Mutating a helical minibinder against bacterial single-stranded DNA-binding protein

The target was bacterial single-stranded DNA-binding protein: MNFNKVVLVGRVATDPEMRSTPAGQSVCTFRLATNRIWTEKDSGQKKEKTEYHNIVLWRRLAEIASQFLTKGSLVLIEGRLETKSWQDSSGNRRFRTEVVGQIMQLGPRAAGKTPPSPKEKEAPQEDIPIIEEKSEIEEKPEEEINIKDIPF

The starting minibinder was: DHYLRREIRKTQREIREVERKIRANRRDFKRLVARYQRAYHASDSPREKARIKNEFEAEGEGYKGKHDNLEFELIGLYFEELDLKFELANQ

This is the structural model for those sequences.
């Protein structure tokens, strides 16, 4: 029995960067910030801690994120955790945990100075766009290595 | 500054190296497929055809594993470059 799911709601901390891998797949990477706020018992002071998450989006999600997300954007990401380790050129063991996105919801645009287009009369409401067309979660890129499907 | 720019260039070189390895692994896999397909079609025996396909699947798993590891390494390098560029911009 296995289950690997994470859900994060936060603000984009770095502008998303979209790239094309050598396999021809679109990938988009960015950091997502989530805040935890509490009152410290002994002092009564408000405390805050920010956690940064490494977000990886593939294919259509990558393209949409690169179009619509910028630093400061509110976004919901559902995905899975992936961790790998490797040895760098100095011989040190390195590792990184990433959230591989499966579902993304764009938050209302925080358009403090961004003038709303007059022809776009719809004020952002509670209706947050859900971007999961094809809801094919964790679909491998189509040009990946697939042993079982090779025709003979 | 010199340290950050040097580290960015180092990371970019590592990205190119990993990209090269991914391309090579994909080319080698395509050659593997072609070789086994030729052997399969040249065989006269259903038993031999099944054996050839089983050998292909066993050997092919190595190429799949290598691809997945290299791709994960590549994404890690993308994040490393992102961090370094962010630090440089905040100098």
């Amino acid at each position: 029995m296995n289950f690997n799911k994470v859900v994060l709601v936060g603000r984009v901390a770095t502008d998303p960067e979209m790239r094309s891998t050598p396999a021809g797949q679109s990938v988009c990477t960015f950091r997502l910030a989530t805040n935890r706020i509490w009152t410290e018992k002994d002092s009564g002071q408000k405390k805050e801690k920010t956690e940064y998450h490494n977000i990886v989006l593939w294919r259509r999600l990558a393209e949409i994120a690169s179009q619509f997300l910028t630093k400061g954007s509110l976004v919901l990401i559902e995905g899975r955790l992936e961790t790998k380790s490797w040895q760098d050129s100095s011989g040190n063991r390195r590792f990184r945990t990433e959230v591989v996105g499966q579902i993304m919801q764009l938050g209302p645009r925080a358009a403090g100075k961004t003038p709303p287009s007059p022809k776009e009369k719809e004020a952002p409401q509670e209706d947050i766009p859900i971007i999961e067309e094809k809801s094919e979660i964790e679909e491998k890129p189509e040009e990946e290595i697939n042993i079982k499907d090779i025709p003979f | 500054d010199h340290y950050l720019r040097r580290e960015i260039r180092k990371t970019q070189r590592e990205i190119r190296e990993v990209e090269r390895k991914i391309r090579a692994n994909r080319r080698d896999f395509k050659r593997l497929v072609a070789r086994y397909q030729r052997a399969y079609h040249a065989s006269d025996s259903p038993r031999e055809k099944a054996r050839i396909k089983n050998e292909f699947e066993a050997e092919g798993e190595g190429y799949k594993g290598k691809h997945d590891n290299l791709e994960f390494e590549l994404i890690g390098l993308y994040f490393e470059e992102l961090d370094l560029k962010f630090e440089l911009a905040n100098q």

Every structure here, and every gain, loss or tie in binding, was computed rather than measured.

1. The first variant combined H67Y and F72N in helix 2, where His67 lay against the target's Glu144 and Ile145, and Phe72 against its Glu82, Thr83, Lys84 and Glu98. By the model's reckoning, this was a stronger binder than the starting design, and it became the incumbent. Tyr67 kept the same partners, while Asn72 met target Lys84 and Trp86 and hydrogen-bonded to the Ser85 backbone. Binder Asn69 also gained target Trp86 and the Gln87 backbone, and binder Glu71 paired with target Lys140. A small amide may have suited this strand's exposed backbone, though neither mutation was tested alone.

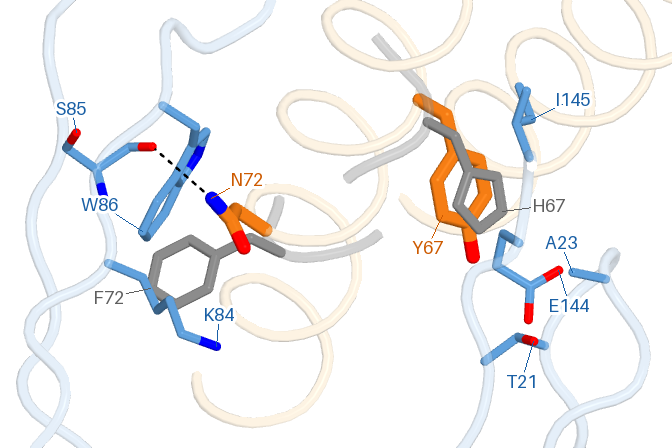
F72N and H67Y, with old side chains in gray, new ones in orange, and target residues including Lys84, Ser85, Trp86, Glu144 and Ile145 in blue. Each close-up shows one of several predicted models, with close polar atoms joined by dashes; the text follows the consensus of the predictions, so the two can differ.

2. N69Q lengthened the amide touching target Trp86 and Gln87, and F86Y added a hydroxyl to the ring on target Thr14. With both in place, the binder matched the incumbent in predicted binding, and neither was kept. Gln69 lost the backbone hydrogen bond and only grazed the strand, whereas Tyr86 added contact with target Lys71. A loss and a gain may have cancelled.

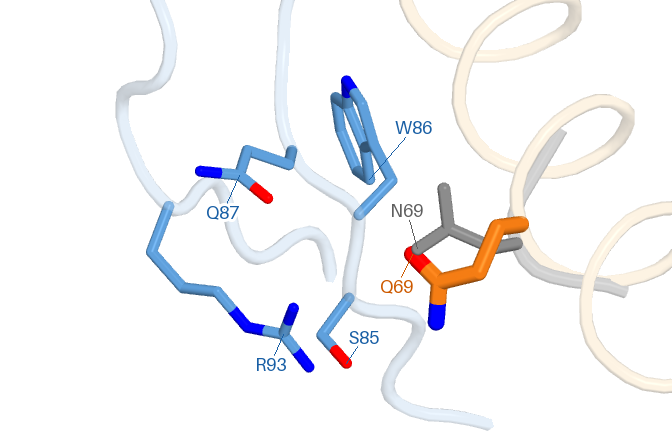
N69Q beside target Ser85, Trp86, Gln87 and Arg93.

3. Next came Q37H and Y67L. Gln37, in helix 1, hydrogen-bonded to the target's Pro151 backbone and touched its Phe152, while Tyr67 rested on target Glu144 and Ile145. Carrying both mutations, the binder was essentially unchanged in modelled binding, so the incumbent stayed. His37 kept only Phe152, and Leu67 had no consistent partner. New contacts elsewhere, including binder Phe29 with target Ile150, perhaps compensated.

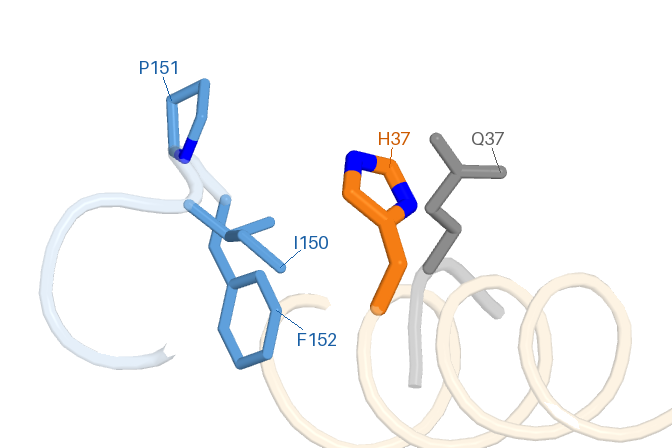
Q37H near target Ile150, Pro151 and Phe152.

4. E57D shortened a helix 2 side chain lying on target Ile147, and Y67L again replaced the ring beside target Glu144 and Ile145. Predicted association was on par with the incumbent, and the pair was dropped. Asp57 still reached Ile147, while Leu67 only brushed Ile145. Two salt bridges to this target segment disappeared, but extra packing against its Ile147, Ile150 and Phe152 may have offset them.

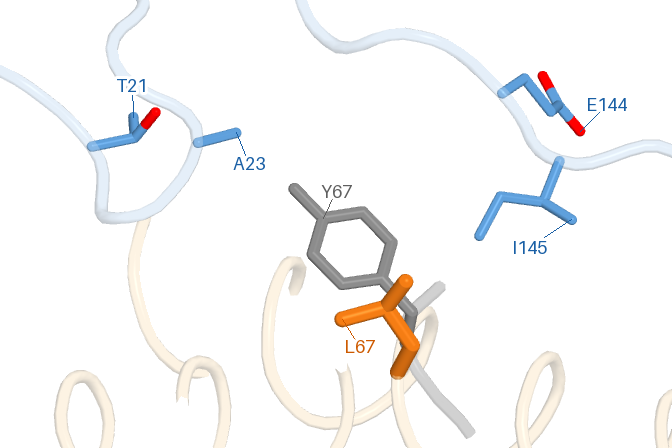
Y67L with target Thr21, Ala23, Glu144 and Ile145.

5. K64E reversed a charge next to target Ile145, and E71W replaced the glutamate that touched target Trp58 and paired with Lys140. The computed consequence was weakened binding, and both were discarded. Glu64 touched target Ile145 and Ile147, and Trp71 spread across target Thr21, Pro22, Trp58 and Pro141. Meanwhile, binder Arg26 changed partners and binder Ile75 left target Val27. The bulky indole may have disturbed neighboring contacts, although this variant could not separate the two mutations.

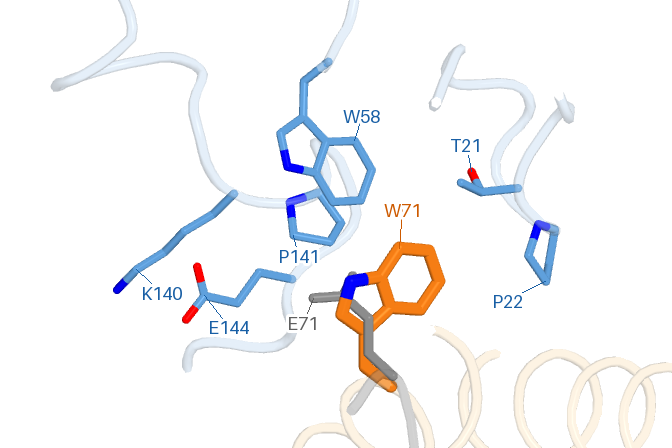
E71W among target Thr21, Pro22, Trp58, Lys140 and Pro141.

6. R13K, at a helix 1 position with no lasting target contact, accompanied Y67L at the site facing target Glu144 and Ile145. The pair was expected to leave the binder holding on about as tightly, and the incumbent stood. Lys13 found no partner and Leu67 skimmed Ile145, while binder Phe29 and Lys64 picked up target Ile150 and Ile147, respectively. The ring at position 67 seemed replaceable.

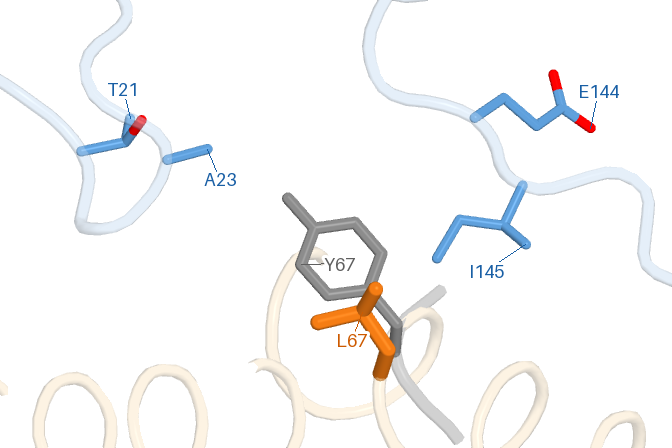
Y67L alongside target Glu144 and Ile145, with Thr21 and Ala23.

7. E71M and K85Y replaced two charged helix 2 residues: Glu71, which contacted target Trp58 and Lys140, and Lys85, which paired with target Glu17. The model rated this variant as good a binder as the incumbent, which was retained. Met71 touched target Thr21, and Tyr85 made no stable contact. Both salt bridges were gone, suggesting that they contributed little net stability, as is common for ion pairs exposed to water.

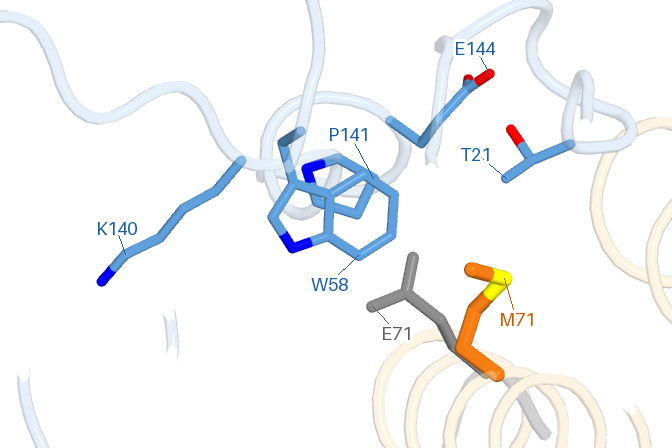
E71M near target Thr21, Trp58 and Lys140.

8. Y63L and N90E altered helix 2 residues that only grazed target Ile145 and Lys71, respectively. With these in place, the binder equalled the incumbent in the prediction, and neither was adopted. Both new side chains stayed just as marginal. Glu90 formed no salt bridge with Lys71, so placing an opposite charge nearby was apparently not enough.

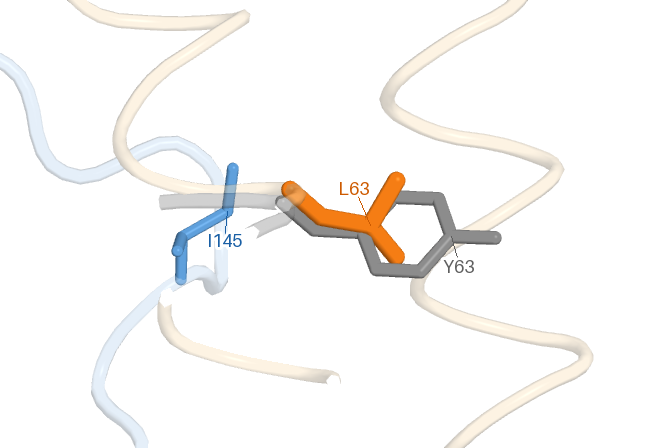
Y63L beside target Ile145.

9. E71W, at the position facing target Trp58 and Lys140, was paired with D83E, which lengthened the aspartate bridging to target Arg31. Carrying these, the binder was impaired in predicted binding, and the incumbent remained. Trp71 lay against target Thr21, Val27 and Trp58, Glu83 lost the salt bridge, and binder Ile75 again left Val27. Since methionine had been tolerated at 71, tryptophan's bulk was a likelier culprit than the missing charge, but the broken Arg31 pairing could also have mattered.

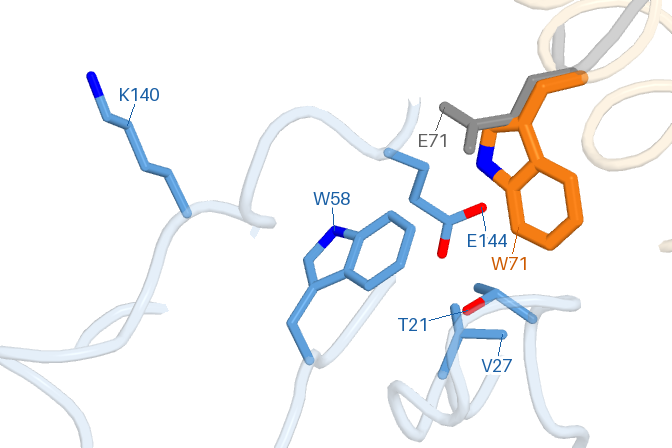
E71W with target Thr21, Val27, Trp58 and Lys140.

10. L82I alone changed a helix 2 leucine that sat on target Glu17 and Thr29. Modelled association was level with the incumbent, so leucine stayed. Ile82 kept Thr29 and traded Glu17 for target Thr14 and Arg31. This patch of sheet appeared to accept either branching pattern.

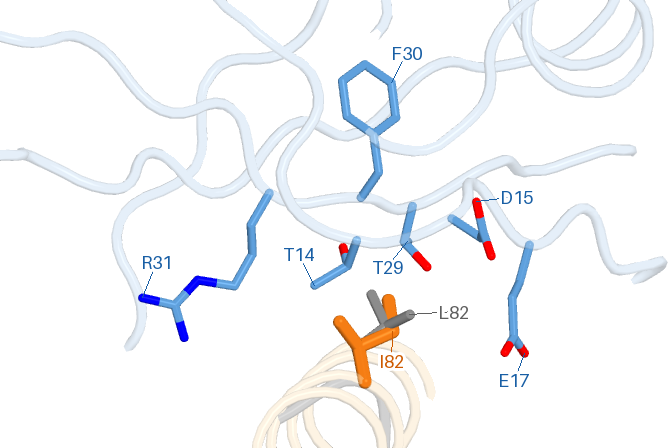
L82I facing target Thr14, Glu17, Thr29 and Arg31.

11. F86N put a small amide near the end of helix 2, where the phenyl ring had leaned on target Thr14. The predicted result was strengthened binding, making this the new incumbent. Asn86 preserved the Thr14 contact and hydrogen-bonded to target Lys71. Tyrosine had reached that lysine without such a bond, so a well-placed polar group probably counted for more than size.

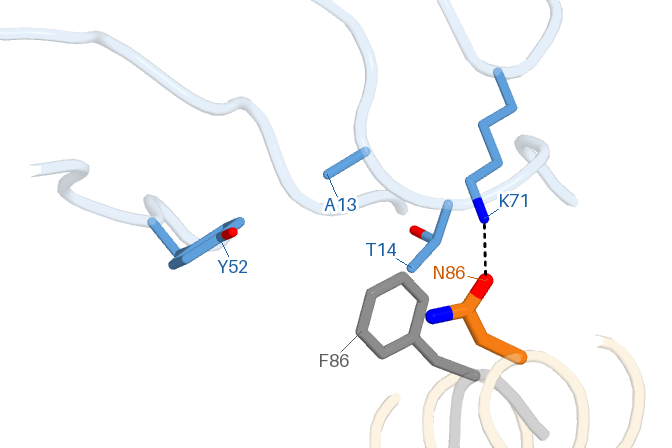
F86N near target Ala13, Thr14, Tyr52 and Lys71.

12. G76E and L82I came together in helix 2. Gly76 had scarcely reached target Arg96, and Leu82 now lay on target Thr14 and Phe30. The pair was expected to leave the binder gripping more tightly, and both were carried forward. Glu76 packed against target Trp86 and formed salt bridges with Arg94 and Arg96, while Ile82 touched target Glu17, Thr29 and Phe30. Binder Asn72 lost its bond to target Ser85. Because L82I alone had been neutral in the previous incumbent, the new acid probably supplied the gain.

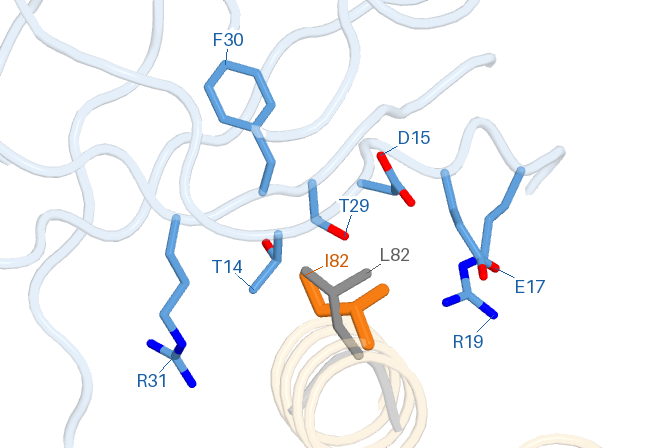
L82I among target Thr14, Glu17, Thr29 and Phe30.

13. E57L swapped the glutamate on target Ile147 for a hydrophobic residue. By the model's estimate, the variant bound as well as the incumbent, and it was not kept. Leu57 touched the same isoleucine and nothing new. Glutamate, aspartate and leucine had all made this contact, suggesting little preference for charge here.

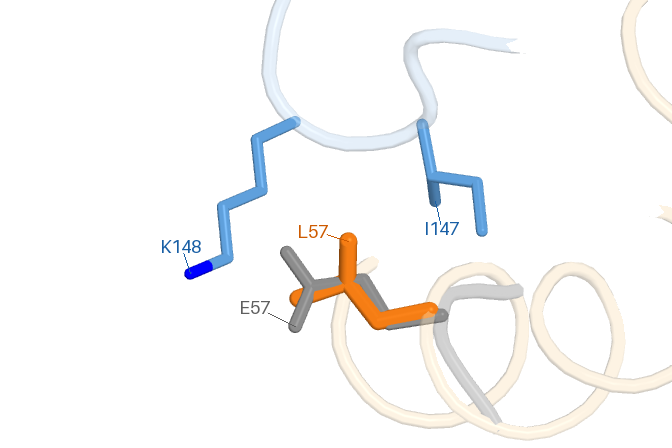
E57L beside target Ile147 and Lys148.

14. N69E and N72D turned two amides into acids. Asn69 had contacted target Trp86 and the Gln87 backbone, and Asn72 had touched target Lys84, Trp86 and Arg96. With both acids in place, the binder matched the incumbent's computed affinity and did not replace it. Glu69 paired with target Arg93, and Asp72 paired with target Lys84 and bonded to the Ser85 backbone. However, the Gln87 bond vanished, and binder Glu73 lost contacts with target Asp88 and Ser89, possibly cancelling the benefit.

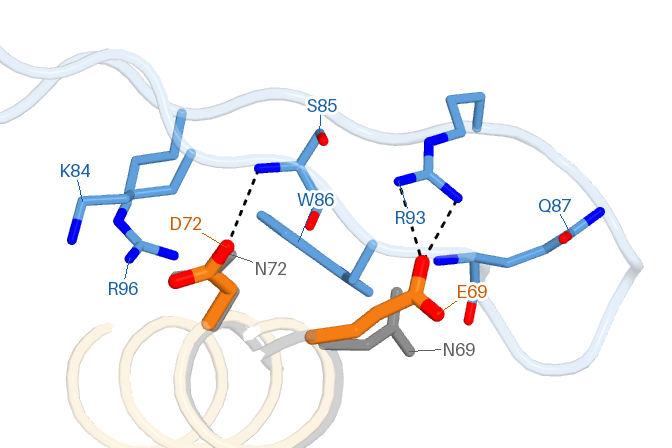
N72D and N69E along target Lys84, Ser85, Trp86, Gln87, Arg93 and Arg96.

15. K64E reversed the lysine that paired with target Glu143 and touched Ile145, while Y78F removed the hydroxyl from a ring on target Arg19 and Val27. Carrying both, the binder was about unchanged in predicted binding, and the incumbent held. Phe78 kept the same partners, so the hydroxyl looked dispensable. Glu64 still touched Ile145 but sat near the like-charged Glu143, and the contacts did not explain why this was tolerated.

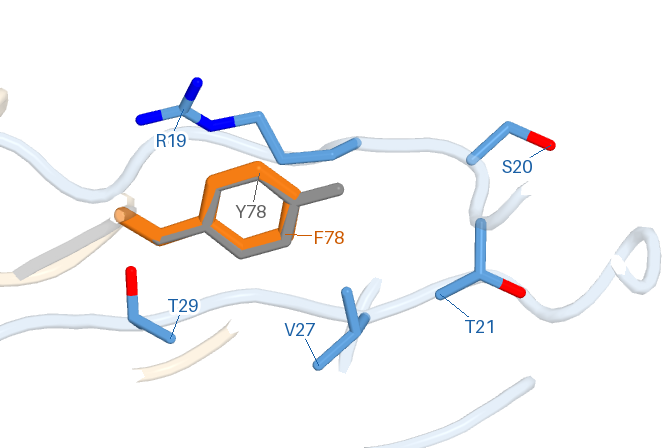
Y78F with target Arg19, Val27 and Thr29.

The best design carried H67Y, F72N, G76E, L82I and F86N. It was predicted to bind far better than the start, with a confidently modelled interface.

Its sequence was: DHYLRREIRKTQREIREVERKIRANRRDFKRLVARYQRAYHASDSPREKARIKNEFEAEGEGYKGKYDNLENELIELYFEEIDLKNELANQ

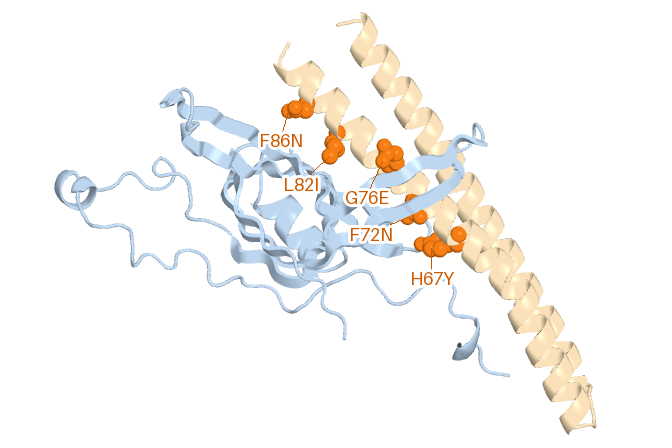
The final complex, with the target in pale blue, the binder in pale orange and the mutated side chains as orange spheres.

Overall, the predictions favored well-placed polar side chains along binder helix 2: an acid at 76 for target Arg94 and Arg96, a small amide at 86 for target Lys71, and, less certainly, a small polar residue at 72 beside target Lys84 and Trp86. These flanked the binder's Ile75, Tyr78, Phe79 and either leucine or isoleucine at 82, which covered the target's sheet around Val27 and Thr29. Binder Phe29, Val33, Tyr36, Tyr40 and Phe56 provided a hydrophobic surface for the target's Ile145, Ile147, Ile150 and Phe152, though those binder positions were never varied.

The predictions argued against tryptophan at binder position 71 and for caution in lengthening binder Asp83, with neither change tested alone. Extra charge was no general remedy: the variants with new acids at 69 and 72, or at 90, only tied with the incumbent.